Redesigning a Minibinder Against Phosphopentomutase

The surface of phosphopentomutase covered by this binder was a patchwork of loops, strands and helices, with charged side chains lying among hydrophobic ones. The binder was a helical miniprotein of 65 residues. Every structure and every change in binding described here was computed, and none was measured at the bench.

Target sequence: MRYALLLRGINVGGKNKVVMADLKKDLAGLGFENPVSYINSGNLFFDSEEQEERIREILSAYFSRSYDFPLPFVLVSSAMIQKETANLPAWWKDETAFRRDVLFYLPETDRESVQELAGSWANDKEQLHFGQTAFFYSNADQADYLKSNYHKKLLKSSFYKQLTIRNDKTFQKIVELVNEK

Starting binder sequence: MLKKILKKLFPFLTPKQKKALRDMLKDNPNATPDEIEDFFTSKDMPDMSDVRDKFESLVKEEKKQ

Each trial edited the best design so far, called the parent sequence, and was judged against it.

Trial 1. We begin with D44G, in a binder loop where Asp44 formed a salt bridge with the target's Arg8. The edit was predicted to diminish binding greatly and was dropped. No reliable bound structure emerged, but glycine removed a negative charge and probably loosened the backbone, and either could have mattered.

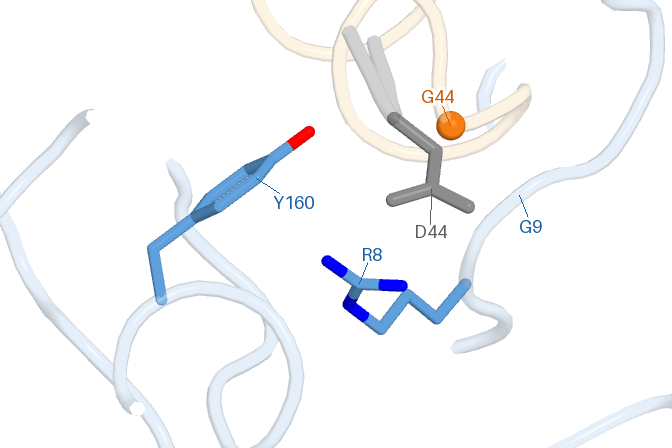
D44G overlaid on the parent's pose near target Arg8, Gly9 and Tyr160, with the old side chain gray, the new orange and target residues blue. The close-ups each come from a single predicted structure, whose polar contacts are dashed; only those that persist from model to model count as bonds in the text.

Trial 2. E35Q neutralized a glutamate in the binder's third helix that rested against target Ile39. Predicted binding was essentially unchanged, so the parent sequence stayed. Gln35 kept that contact and added a hydrogen bond to target Tyr38, suggesting that the charge was dispensable here.

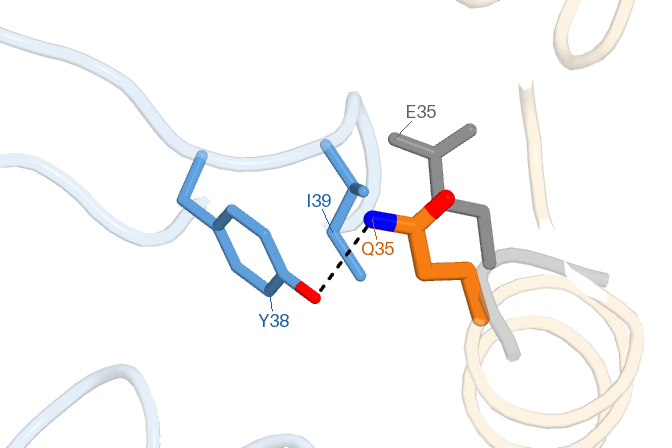
E35Q beside target Tyr38 and Ile39.

Trial 3. R52M+D53Q altered the binder's fourth helix. Arg52 paired with target Asp101 despite lying against the like-charged target Arg99, while Asp53 paired with that arginine and hydrogen-bonded to target His151. Together the edits were predicted to diminish binding sharply, and both were discarded. The variant could not be placed with confidence. Losing two complementary charges was a plausible cause, though neither edit was tested alone.

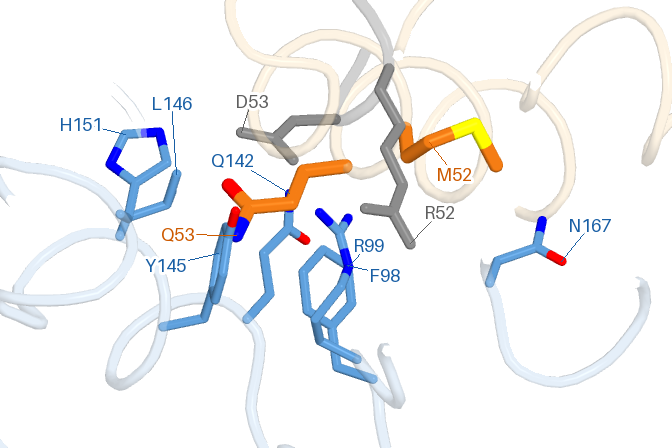
R52M+D53Q overlaid on the parent's pose near target Phe98, Arg99 and His151.

Trial 4. D23P+E37D+R52Y spanned three binder helices. Asp23 had grazed target Gly13 and Gly14, Glu37 had brushed target Asn167 and Lys169, and Arg52 held the salt bridge to target Asp101. The combination diminished predicted binding and was set aside. With no trustworthy pose, the cause remained open: proline may have distorted the second helix, and tyrosine could not replace arginine's charge.

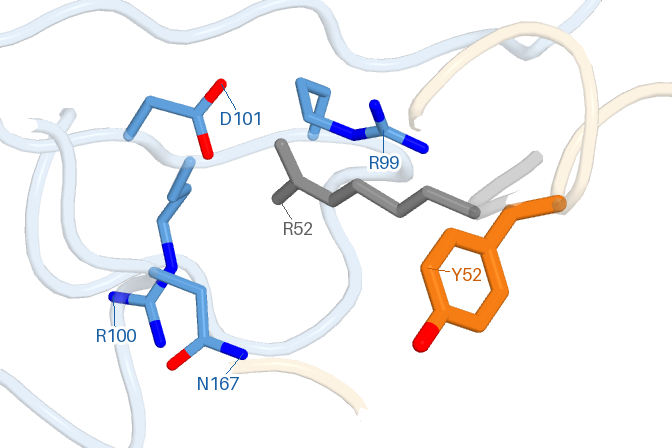
R52Y overlaid on the parent's pose near target Arg99, Asp101 and Asn167.

Trial 5. E37D+S42Q+S49R changed three lightly engaged binder residues. In the third helix, Glu37 lay near target Asn167 and Ser42 near target Ser41 and Arg166; in the fourth, Ser49 skimmed target His151 and Leu155. The set was predicted to boost binding and became the parent sequence. Asp37 now hydrogen-bonded to target Asn167, Gln42 bonded to target Ser41 and leaned on Arg166, and Arg49 lay against target His151 and Leu155. Better-matched side-chain lengths probably helped, though no single edit could be credited.

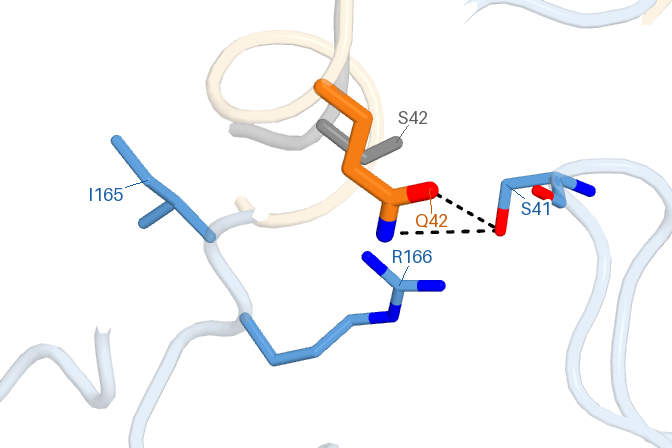
S42Q among target Ser41, Ile165 and Arg166.

Trial 6. A20L+D23S edited the binder's second helix, where Ala20 just reached target Gly13 and Asp23 grazed target Gly14 and Asn40. Predicted binding diminished, and the pair was dropped. Leu20 met target Val12, but binder Lys19 and Asn28 lost their contacts with target Gly13 and Ile39, respectively, perhaps because the helix shifted.

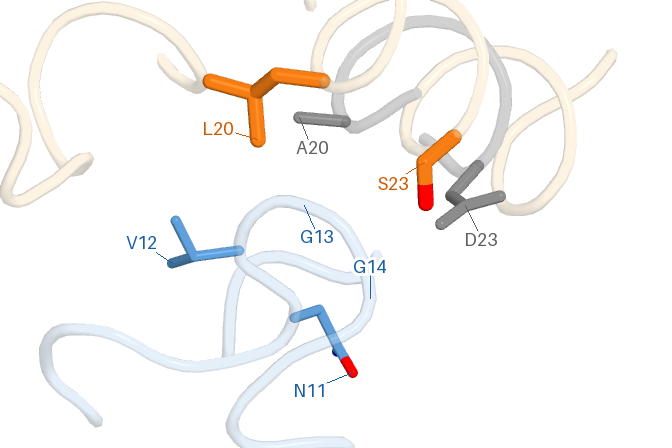
A20L+D23S along the target loop from Asn11 to Gly14.

Trial 7. D34R+D38L replaced two aspartates in the binder's third helix. Asp34 lay against target Lys169, and Asp38 hydrogen-bonded to target Thr170 and the backbone of Asn167. The variant was predicted to diminish binding severely and went no further. Its placement was uncertain, but arginine beside a lysine could have been repelled, and leucine's side chain could make neither hydrogen bond.

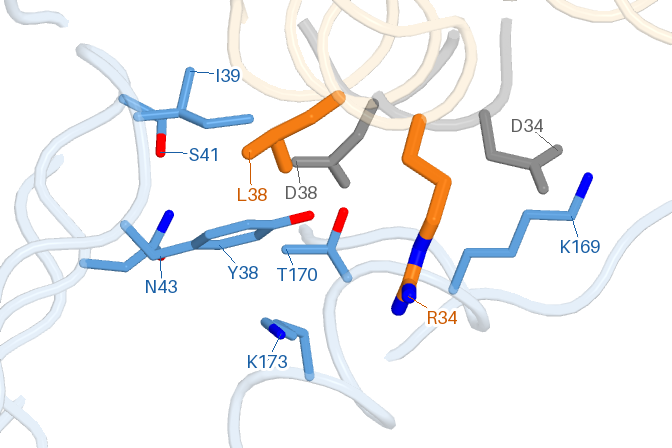
D34R+D38L near target Ile39, Lys169 and Thr170.

Trial 8. E35Q returned in the current parent sequence, where binder Glu35 hydrogen-bonded to target Tyr38 and packed against it and Ile39. Predicted binding held steady, and the edit was not kept. Gln35 reproduced those contacts, again suggesting that reach and hydrogen bonding mattered more than charge.

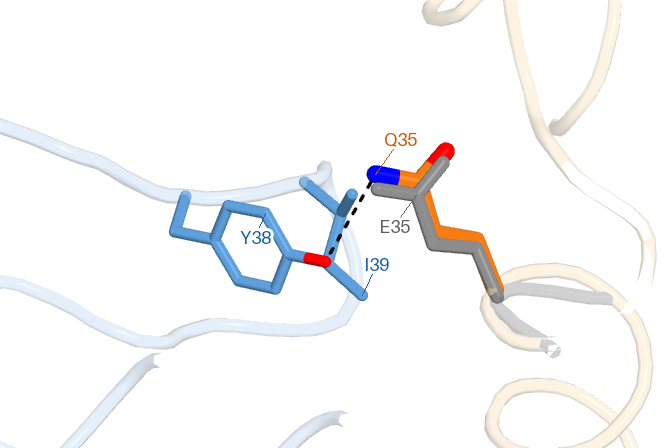
E35Q against target Tyr38 and Ile39.

Trial 9. D38N+E56D made two conservative changes. Binder Asp38 bonded to target Thr170 and the Asn167 backbone, while Glu56, in the fourth helix, touched target Phe98 and paired with Arg99. These edits were predicted to boost binding and were carried forward. Both new residues kept the old contacts, so the local interactions did not explain the gain. Small adjustments elsewhere, such as binder Asp53 settling against target His151, may have contributed.

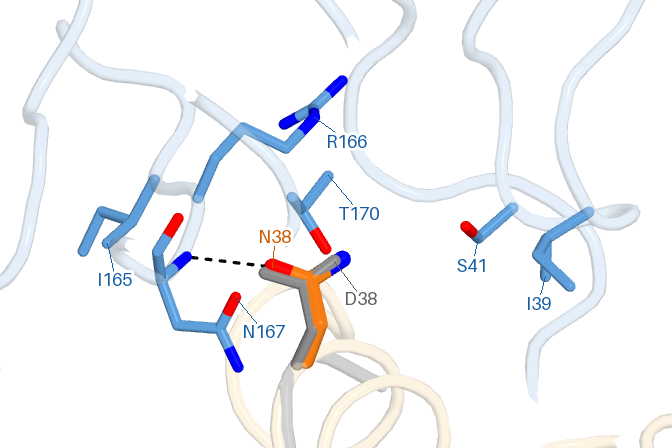
D38N among target Arg166, Asn167 and Thr170.

Trial 10. M24F replaced a methionine in the binder's second helix that scarcely reached target Ile39 and Asn40. It boosted predicted binding and joined the parent sequence. Phe24 packed against target Ile39, and its broad, rigid ring probably covered that hydrophobic side chain better than flexible methionine had.

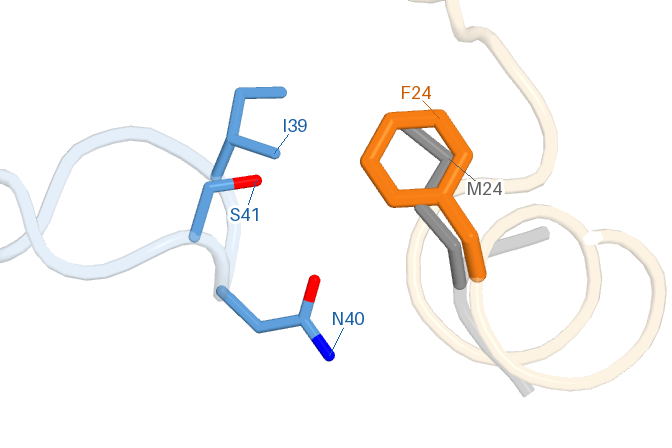
M24F beside target Ile39, Asn40 and Ser41.

Trial 11. D27N+D34S removed two negative charges from the binder. Asp27, in the second helix, hydrogen-bonded to target Asn40; Asp34 touched target Lys169 and bonded through its backbone to Asn167. Predicted binding diminished greatly, so both aspartates stayed. Asn27 lost its hydrogen bond, whereas Ser34 kept the old contacts and added a bond to target Asn167. The lost bond, or weaker attraction to nearby positive charges, may have outweighed that addition.

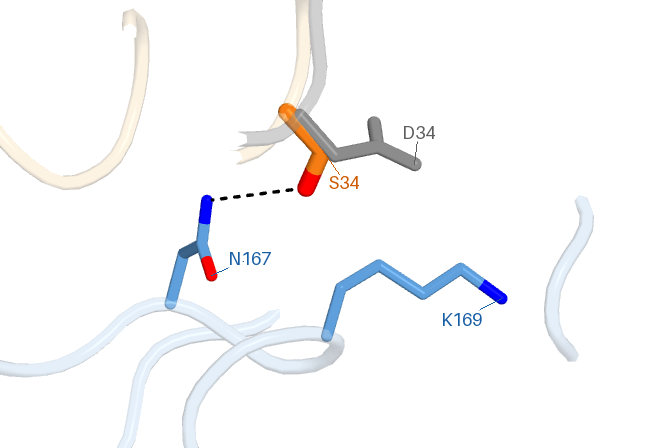
D34S beside target Asn167 and Lys169.

Trial 12. E35S shortened the binder glutamate that bonded to target Tyr38 and lay across it and Ile39. This edit was predicted to diminish binding steeply and was rejected. Ser35 hardly reached either residue. Since glutamine had been tolerated twice, lost length was a likelier explanation than lost charge.

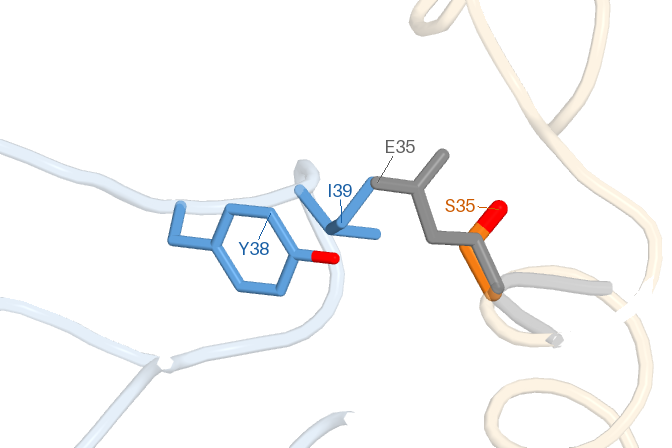
E35S near target Tyr38 and Ile39.

Trial 13. T41V exchanged a hydroxyl for a methyl group in the binder's third helix, where Thr41 sat against target Ile165. The change was predicted to boost binding and was adopted. Val41 kept the contact, presumably offering isoleucine a more hydrophobic partner of similar shape. Elsewhere, binder Asp37 gained a salt bridge to target Arg99, while binder Ser57 lost its bond to target Gln142.

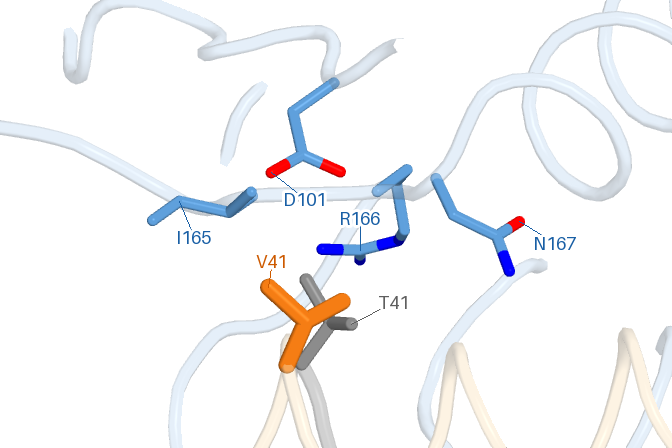
T41V among target Asp101, Ile165, Arg166 and Asn167.

Trial 14. K43S trimmed a binder loop lysine that hydrogen-bonded to the backbone of target Ile10 and Asn11 and touched Val12. Predicted binding received a boost, and the variant became the parent sequence. Ser43 gave up those bonds, stayed against target Val12 and made a backbone hydrogen bond to target Tyr160. The smaller residue may have let the loop settle more comfortably.

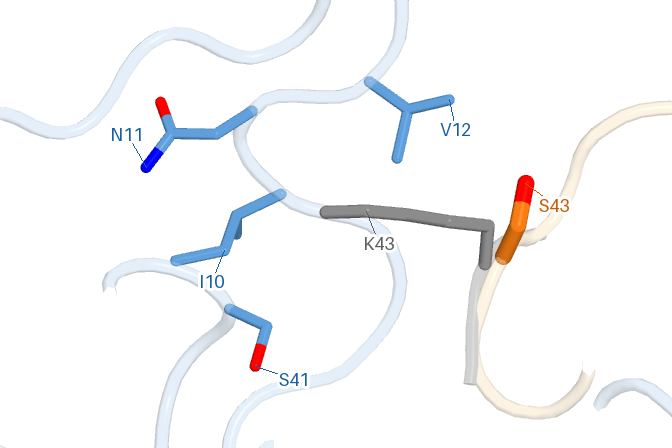
K43S near target Ile10, Asn11 and Val12.

Trial 15. Q42H+S57H introduced two histidines. Binder Gln42 hydrogen-bonded to target Ser41 and Arg166, and Ser57, in the fourth helix, brushed target Gln142. The pair was predicted to diminish binding and was left behind. His57 remained peripheral. His42 gained contacts with target Arg8 and Ile165 but lost the bond to the side chain of Ser41, so its ring may have suited this polar site less well, though the contacts offered no clear explanation.

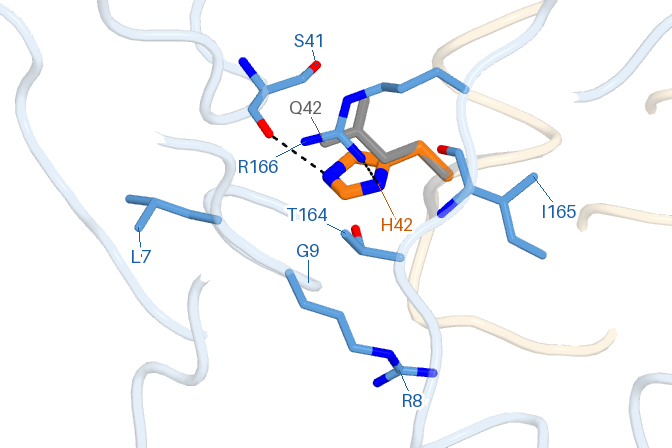
Q42H among target Arg8, Ser41, Ile165 and Arg166.

Trial 16. D44G+S57K replaced the binder aspartate paired with target Arg8, along with the serine at the edge of target Gln142. The edits diminished predicted binding, and the parent sequence stood. Neither new residue made more than glancing contact. The bridge to target Arg8 disappeared, as did that between binder Asp37 and target Arg99, making weaker charge pairing a likely cause.

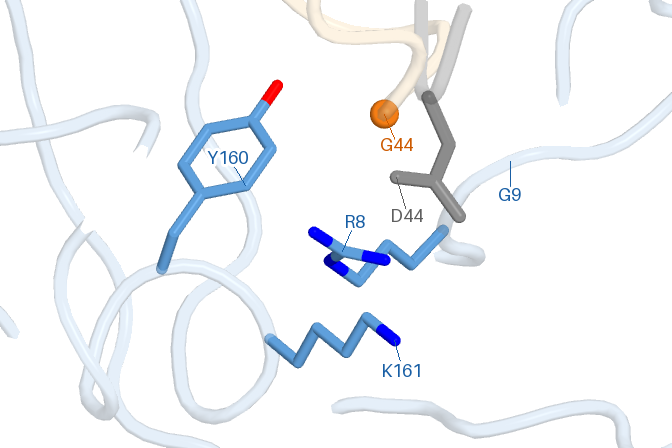
D44G near target Arg8, Gly9, Tyr160 and Lys161.

Trial 17. D44G+M45D moved the binder loop's negative charge along by one position. Asp44 had paired with target Arg8, and Met45 had rested on target Val12. Binding was predicted to stay about the same, and the edits were not adopted. Gly44 and Asp45 only grazed the target, but binder Gln42 gained hydrogen bonds to target Gly9 and Asn43. Those bonds, or the preserved net charge, may have compensated for the missing salt bridge.

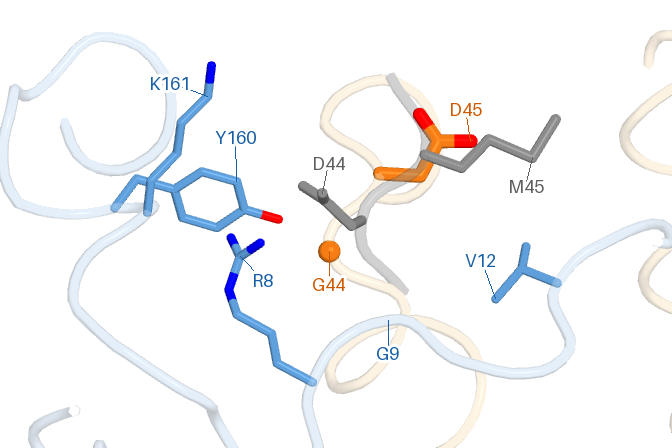
D44G+M45D near target Arg8, Val12 and Tyr160.

Trial 18. F10L changed the binder's first helix, where Phe10 had no lasting contact with the target. Predicted binding hardly moved, and phenylalanine was retained. Leu10 also stayed clear of the interface, which probably explained why the swap mattered so little.

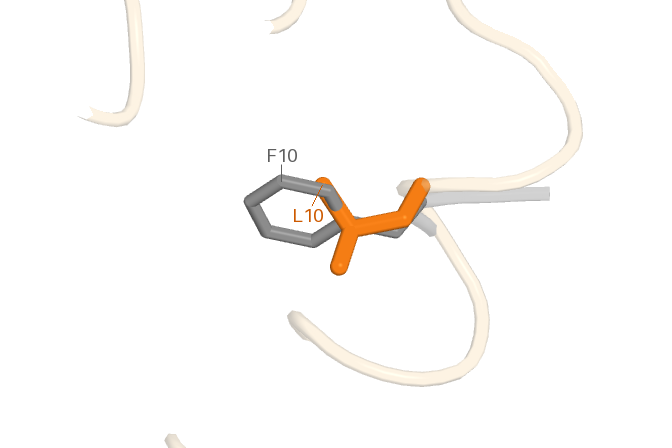
F10L, with no target residue close enough to be drawn.

The best design was therefore the one from trial 14, carrying M24F+E37D+D38N+T41V+S42Q+K43S+S49R+E56D. Together these edits were predicted to boost binding greatly over the start, with a confidently modelled interface.

Final binder sequence: MLKKILKKLFPFLTPKQKKALRDFLKDNPNATPDEIDNFFVQSDMPDMRDVRDKFDSLVKEEKKQ

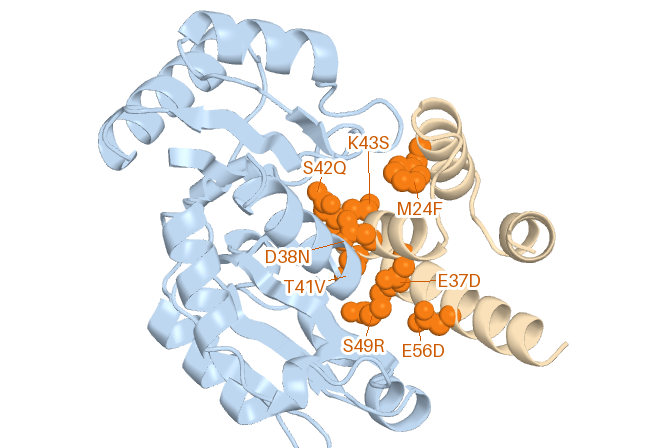
The final complex, with the target pale blue, the binder pale orange and side chains that differ from the start as orange spheres.

So what did this target want from a binder? Along the binder's third helix, the predictions favored valine at position 41 against target Ile165, surrounded by polar side chains of suitable reach. Position 35 called for glutamate or glutamine against target Tyr38 and Ile39. Binder Asp37, Asn38 and Gln42, each adopted alongside other edits, supplied hydrogen bonds to the target's Asn167, Thr170, Ser41 and Arg166.

On either side, the predictions favored phenylalanine at binder position 24 against target Ile39, serine at 43 beside target Val12, and an acidic loop residue near target Arg8. In the preferred fourth helix, binder Arg52 paired with target Asp101 and binder Asp56 with target Arg99, while binder Arg49 and Asp53 engaged target His151.

The predictions argued against shortening position 35 to serine or removing the loop's negative charge without replacement. Combined edits that took away Arg52, or the aspartates at binder positions 23, 27, 34 or 53, also fared poorly, although individual blame remained uncertain. Extra contacts alone did not ensure better predicted binding, and the favored designs generally refined the fit while preserving complementary charges.